Interviewer: The target is Tax1-binding protein 3: MALSLPSRLRLLQGTQTTHLLSIPTHPQLAFYLCQQRVEIHKLRQGENLILGFSIGGGIDQDPSQNPFSEDKTDKGIYVTRVSEGGPAEIAGLQIGDKIMQVNGWDMTMVTHDQARKRLTKRSEEVVRLLVTRQSLQKAVQQSMLS

The starting design is a 75-residue minibinder: PSFEEMAERVVDKMEEAAREGPSAARLRSIARDYDEFVRAVGRYGSPGERRYYGEIARDMMRVFMGLLRRWRASQ

Structure prediction before any mutation:
């Protein structure tokens, strides 16, 4: 009888875990967080400017709801959905990206609503995002080259 | 492939690496499949699937970091 994925992972953790439970930090986790600059040209539909993505997070939200972050205390703004064919997808934004800045405004210590308002300013047809993105492939590649 | 099948492929490779020893090639292959899995869940998953497979992904990352540490210690 095959074990479930959670059971298989617990067994694997058990063979590796004694040292991990006693280790306070994982500096190499930072290696897979890569900065990306994304320039979104909003799509005008009638009187609306459309971005083509949704956000989660904010300092007023439960940070444990981010399924891709190992830091359960991270209250940052992250991308939860990217519309197919929309401006955000065309610009290269990806689900799970953490938004660090929008047009120079800091997004790391804002409420959910503050983040939404900064993204949806009608006077800004172009938004330039600084995001951090998980890429385990890149983190591993960099770790092995050094 | 389904999310479950993608996750099983990652865990299969991690079990092989744990059993036979992590190598650069094995770690790169695991990392590629992990990234594909996480992106697929994020792009296509329902809220329930994102919660469930998000927990799976967190557990995968803990296992992977242990394997990476073993590989680095052997260098």
């Amino acid at each position: 009888m095959a074990l479930s994925l959670p059971s298989r992972l617990r067994l694997l953790q058990g063979t590796q875990t004694t040292h991990l439970l006693s280790i306070p930090t994982h500096p190499q986790l930072a290696f897979y967080l890569c900065q990306q600059r994304v320039e979104i040209h909003k799509l005008r539909q009638g009187e609306n400017l459309i971005l083509g993505f949704s956000i989660g997070g904010g300092i007023d939200q439960d940070p444990s709801q981010n399924p891709f972050s190992e830091d359960k205390t991270d209250k940052g703004i992250y991308v939860t959905r990217v519309s197919e064919g929309g401006p955000a997808e065309i610009a290269g934004l990806q689900i799970g990206d953490k938004i660090m800045q929008v047009n120079g405004w800091d997004m790391t210590m804002v409420t959910h609503d503050q983040a939404r308002k900064r993204l949806t300013k009608r006077s800004e047809e172009v938004v330039r995002l600084l995001v951090t993105r998980q890429s385990l492939q890149k983190a591993v590649q960099q770790s092995m080259l050094s | 492939p389904s999310f479950e099948e993608m996750a099983e492929r990652v865990v299969d490779k991690m079990e092989e690496a744990a059993r036979e020893g992590p190598s650069a090639a094995r770690l790169r292959s695991i990392a590629r499949d992990y990234d594909e899995f996480v992106r697929a869940v994020g792009r296509y998953g329902s809220p329930g699937e994102r919660r469930y497979y998000g927990e799976i992904a967190r557990d995968m990352m803990r296992v992977f970091m242990g394997l990476l540490r073993r590989w680095r210690a052997s260098q």

How does it sit?

Designer: Every structure and binding outcome here is computed, not measured. The binder has three helices. Helix 1 lies against target L5, R8, L9 and L12, while helix 2 meets target L136, Q137 and M144. Helix 3 touches both patches, as well as target loop residues such as Y32 and E70.

Interviewer: Take that as the baseline. If the binder acquires R72K, which direction would binding move?

Designer: R72, in helix 3, rests against target Q28. Binding probably goes nowhere; the prediction stays flat. Lysine keeps the positive charge but only grazes target S143, suggesting that the original contact matters little. The baseline stays.

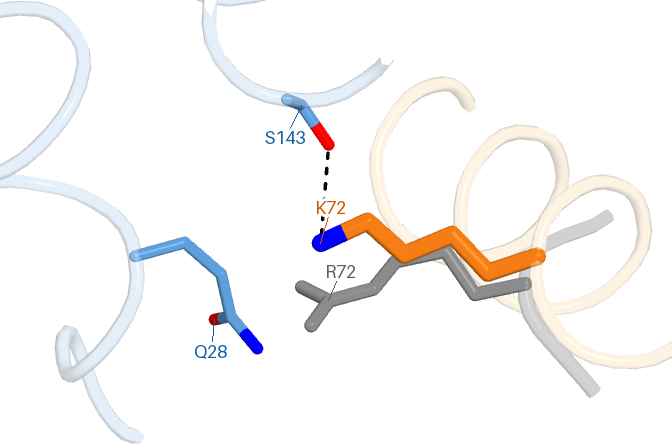
R72K near target Q28 and S143, with the old side chain gray, the new one orange and target residues blue. Here and below, any dashes link polar atoms that lie close in one sampled model; a bond that most other predictions lack is treated as absent in the text.

Interviewer: How does I56M look for binding?

Designer: Binder I56, in helix 3, lies against target P6 and L9. The variant is unremarkable, with predicted binding about unchanged. Methionine keeps both contacts and also reaches target L5, so either hydrophobic side chain seems adequate. Isoleucine stays.

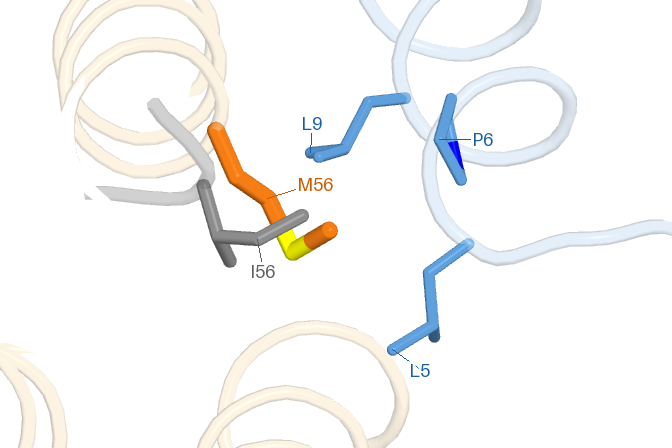
I56M beside target L5, P6 and L9.

Interviewer: Does the E55S+M61S variant bind more tightly than the baseline?

Designer: In helix 3, E55 has no consistent partner, while M61 touches target Y32, E70 and L136. Yes, more tightly, by prediction, and both changes carry forward. The serines make only glancing contacts, but binder R62 gains a salt bridge to target E70. Removing methionine may let that pair settle, though neither change can be credited alone.

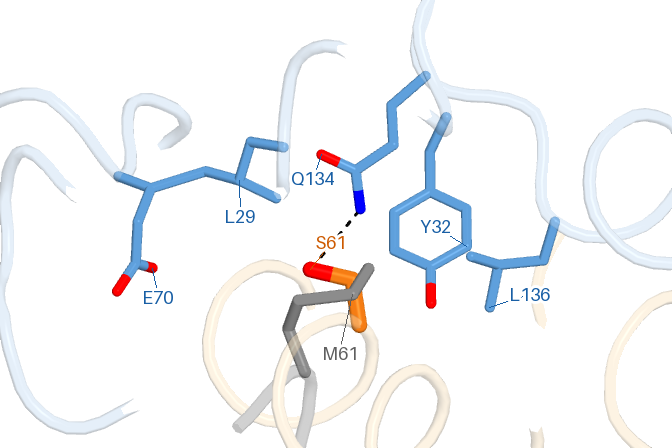
M61S among target L29, Y32, E70, Q134 and L136.

Interviewer: Is A24L+M65L predicted to improve on this new baseline?

Designer: A24, in helix 2, touches target M144, and M65, in helix 3, meets target Q28 and Y32. No, it comes out roughly equal and is set aside. The leucines still reach target M144 and Y32, but binder L27 and W71 lose that methionine as binder R28 gains it. Packing seems merely redistributed.

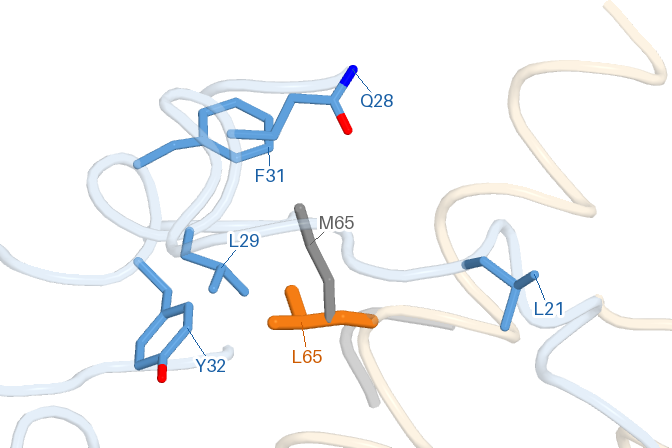
M65L with target L21, Q28, L29, F31 and Y32.

Interviewer: Suppose the baseline acquires D35E+M65I. Which way would binding move?

Designer: D35, in helix 2, leans on target Q137, and binder M65 again starts against target Q28 and Y32. Predicted binding stays flat. The longer glutamate hydrogen-bonds to target S135, Q137 and nearby backbone, while isoleucine keeps target Y32. The new bonds may only repay the cost of displacing water. Neither change is kept.

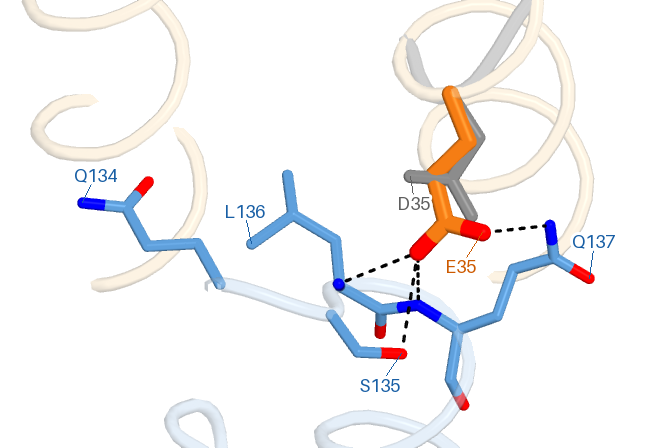
D35E beside target Q134, S135, L136 and Q137.

Interviewer: How does M60K+W71F look?

Designer: Both sit in helix 3, M60 against target L9 and W71 against target M144. It looks poor; predicted binding deteriorates. Phenylalanine keeps its partner, but lysine finds no stable one. The binder shifts, and helix 1 loses packing against target L5 and R8. A charge on a hydrophobic patch is the likelier cause, though the pair doesn't isolate it.

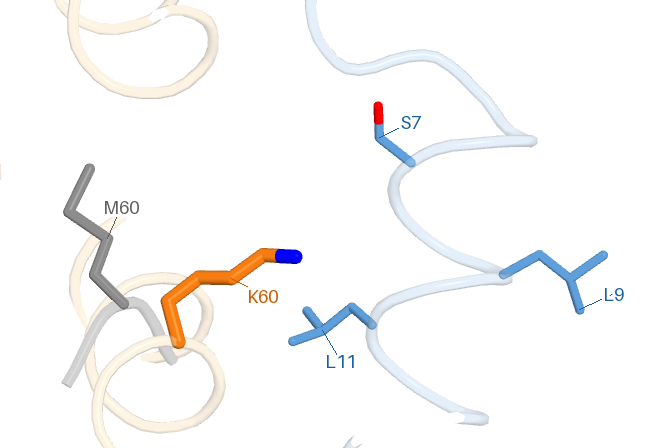
M60K near target S7, L9 and L11.

Interviewer: Does A31V bind more tightly than the baseline?

Designer: A31, in helix 2, sits against target L136 and Q137. Yes, it is predicted to bind more tightly, and it joins the baseline. Valine has the same partners, and its extra methyl groups plausibly fill the space better. Elsewhere, binder Y44 gains a hydrogen bond to target E84, and binder S61 settles against target L136.

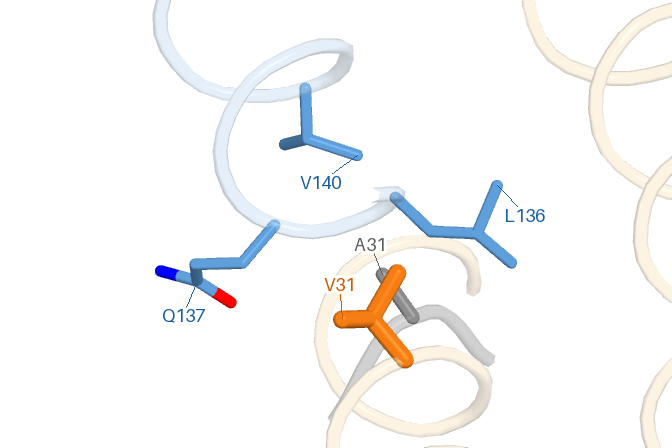
A31V with target L136, Q137 and V140.

Interviewer: Is R51E expected to be an improvement?

Designer: R51, in helix 3, only brushes target P67. No, it is a predicted step backward. Glutamate likewise just skims target Q65 and P67, so the contacts don't explain the loss. Longer-range effects of reversing the charge are one possibility.

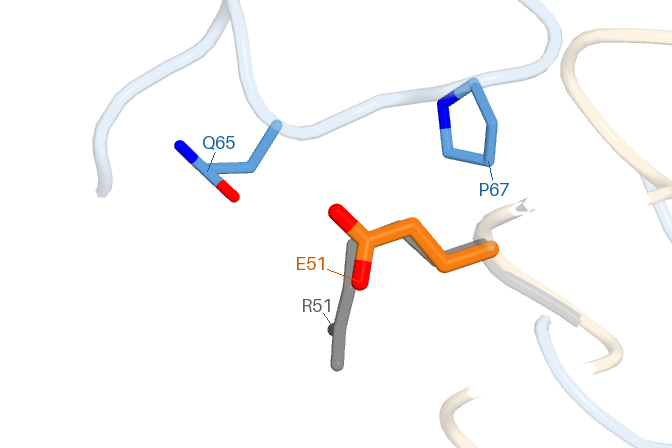
R51E near target Q65 and P67.

Interviewer: If the baseline takes on S61F, where does binding go?

Designer: Binder S61 now hydrogen-bonds to target Y32 and touches target L136. Upward, most likely, according to the prediction, so the change is kept. The ring contacts target Y32, Q134, S135 and L136. Since the earlier variant improved while losing methionine here, bulk alone is probably not the reason. A flat, rigid ring may fit where a flexible chain fits less well.

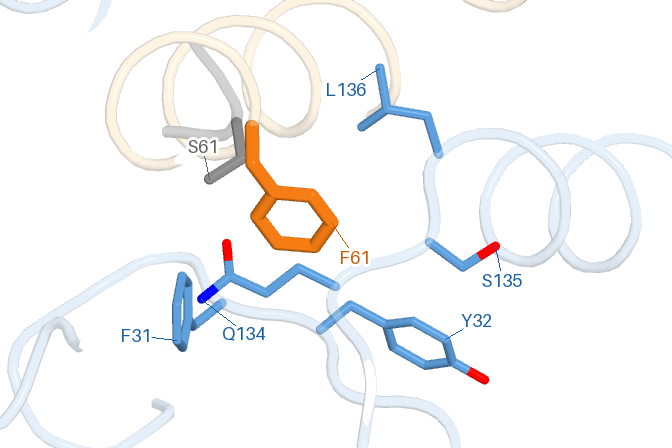
S61F among target F31, Y32, Q134, S135 and L136.

Interviewer: How does L27V+Y44R look for binding?

Designer: In helix 2, L27 grazes target M144, and Y44 lies against target E84 and hydrogen-bonds to it. Unremarkable: computed binding is about the same, and the baseline stands. Valine picks up target V140, while arginine forms no lasting contact despite the nearby acid. A gain may offset a loss, or both may matter little.

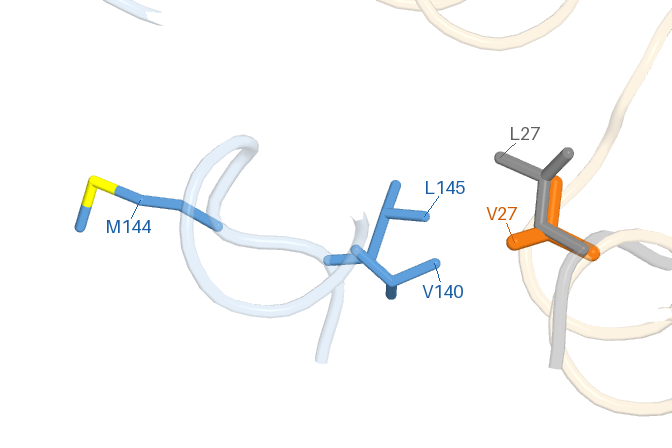
L27V beside target V140, M144 and L145.

Interviewer: Does the R58Q variant hold the target more tightly?

Designer: R58, in helix 3, hydrogen-bonds to the backbone of target P67 and lies along target F68 and E70, close to the like charge of target K72. No, far less tightly, by prediction. Glutamine makes only a hydrogen bond to target E70, and binder V38 and V41 lose target I95. Arginine's reach along this loop apparently outweighs any repulsion.

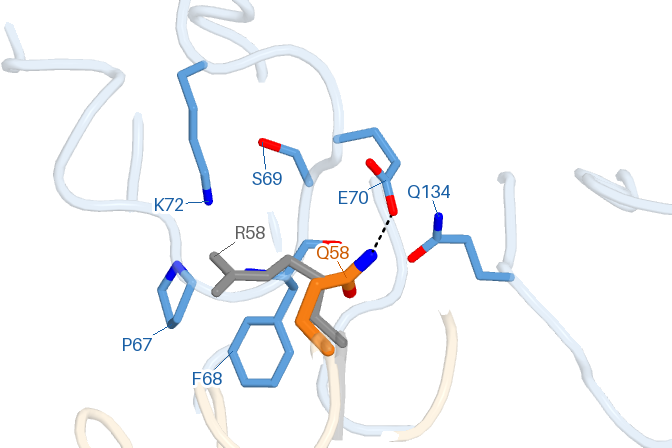
R58Q with target P67, F68, S69, E70, K72 and Q134.

Interviewer: Would R39N be an improvement on the baseline?

Designer: R39, in helix 2, scarcely reaches target E89. No, the prediction is a step backward. Asparagine makes only slight contact with target Q94, while binder F61 loses target Y32. That distant loss may contribute, but the local contacts offer no clear explanation.

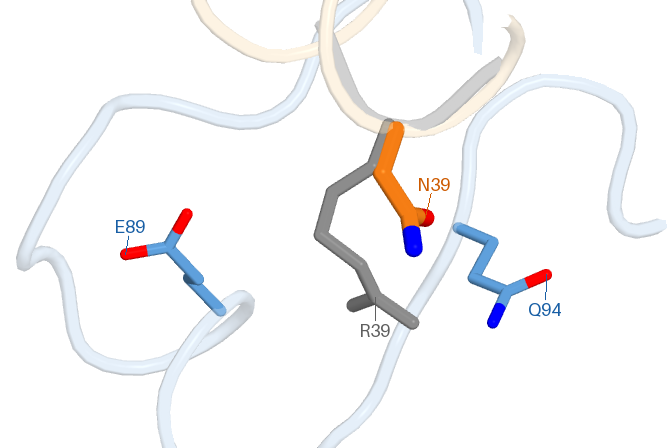
R39N near target E89 and Q94.

Interviewer: With Y34L, which direction would binding move?

Designer: Y34, in helix 2, presses against target L136. Downward, most likely, and the predicted drop is large. The variant has no reliable placement on the target, so its contacts can't be read. Leucine is hydrophobic too, but may be too short or differently shaped to replace the ring.

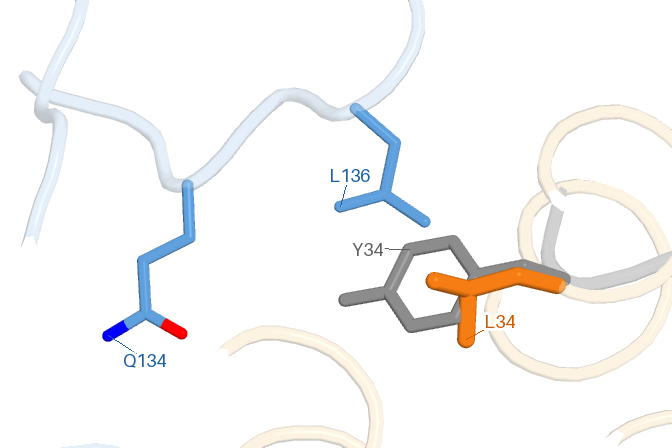
Y34L, overlaid on the baseline's pose, with target Q134 and L136.

Interviewer: How does M60Q look?

Designer: Binder M60 still rests on target L9. Poor; modelled binding deteriorates. Glutamine keeps that contact, though binder V38 and V41 come away from target I95. Taken with the lysine variant, this suggests that the target leucine prefers a nonpolar partner, and similar length is not enough.

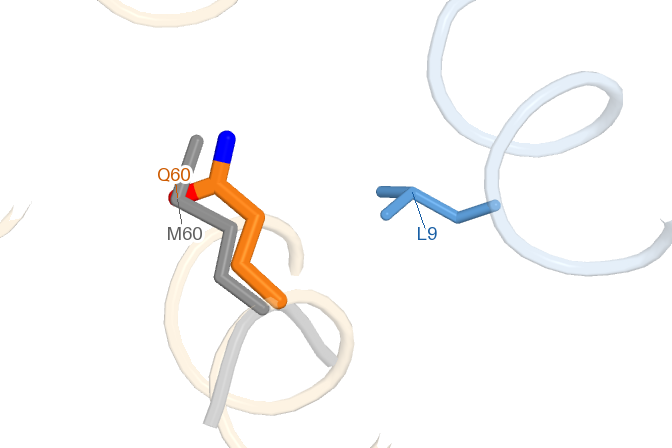
M60Q beside target L9.

Interviewer: Does V63N bind more tightly than the baseline?

Designer: V63, in helix 3, nestles against target L12 and Q13. No, it is predicted to bind less tightly. Asparagine keeps both and adds hydrogen bonds to the backbone of target L9 and Q13, but other binder residues lose packing against target L12 and I95. Burying a polar amide probably costs more than those bonds return.

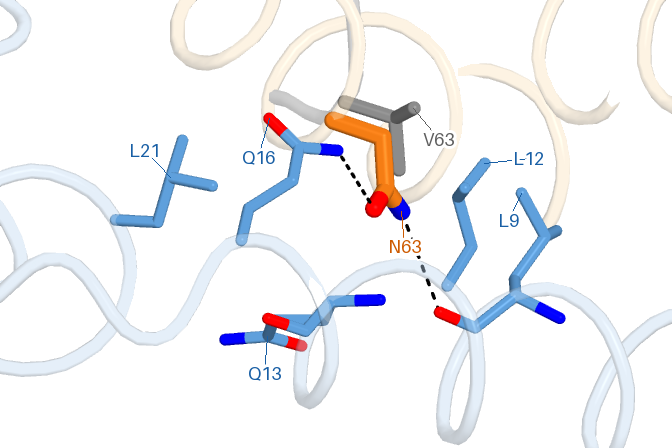
V63N among target L9, L12, Q13, Q16 and L21.

Interviewer: Is Y34W+Y44E predicted to be an improvement?

Designer: Binder Y34 meets target L136, and binder Y44 hydrogen-bonds to target E84. No, it is a large step backward. Tryptophan still touches the leucine, while glutamate puts a negative charge beside target E84. Repulsion would fit with arginine having been tolerated there, but the larger ring could also be responsible.

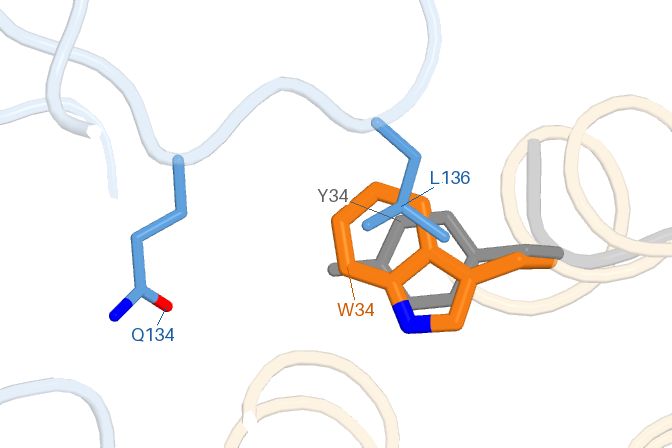
Y34W with target Q134 and L136.

Interviewer: If the baseline acquires F64H, which way does binding go?

Designer: F64, in helix 3, spans target L136 and V140. Downward, and steeply, in the prediction. Histidine keeps the leucine but loses the valine. Its smaller, more polar ring probably covers this hydrophobic surface poorly.

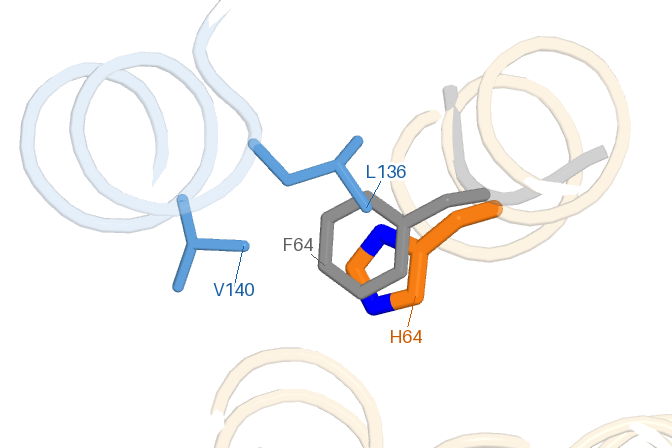
F64H beside target L136 and V140.

Interviewer: Which design is best overall?

Designer: The one carrying A31V+E55S+M61F, with position 61 reached by way of serine. It is predicted to bind far better than the start, with a confidently modelled interface. Its sequence is: PSFEEMAERVVDKMEEAAREGPSAARLRSIVRDYDEFVRAVGRYGSPGERRYYGSIARDMFRVFMGLLRRWRASQ

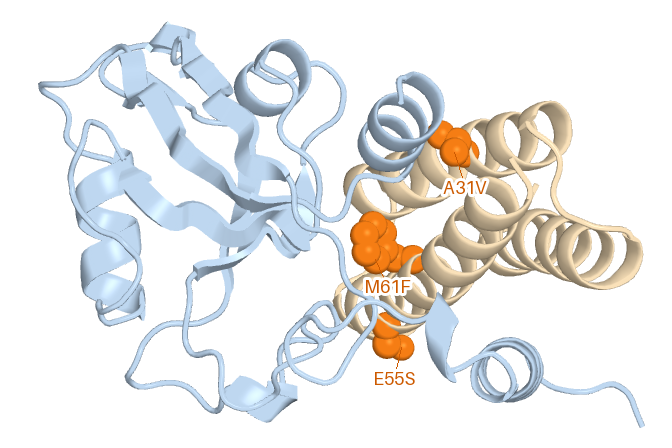
The whole final complex, with the target pale blue, the binder pale orange and side chains that differ from the start as orange spheres.

Interviewer: So what does this target want from a binder?

Designer: The predictions favor close hydrophobic packing around target L136, supplied by binder V31, Y34, F61 and F64: one small branched side chain and three aromatic rings. At the patch around target L9 and L12, they favor nonpolar binder M60 and V63, with isoleucine or methionine at 56. Along the target loop from P67 to E70, they favor arginine at binder position 58. Binder R39 and R51 are also worth retaining, for unclear reasons, whereas positions 24, 27, 35, 65 and 72 tolerate the changes tried, mostly in pairs.

They disfavor polar side chains at binder positions 60, 63 and 64, leucine at 34 and glutamine at 58, and possibly tryptophan at 34 or an acid facing target E84. Extra hydrogen bonds alone do not assure better predicted binding; well-fitted nonpolar side chains bring the clearest gains.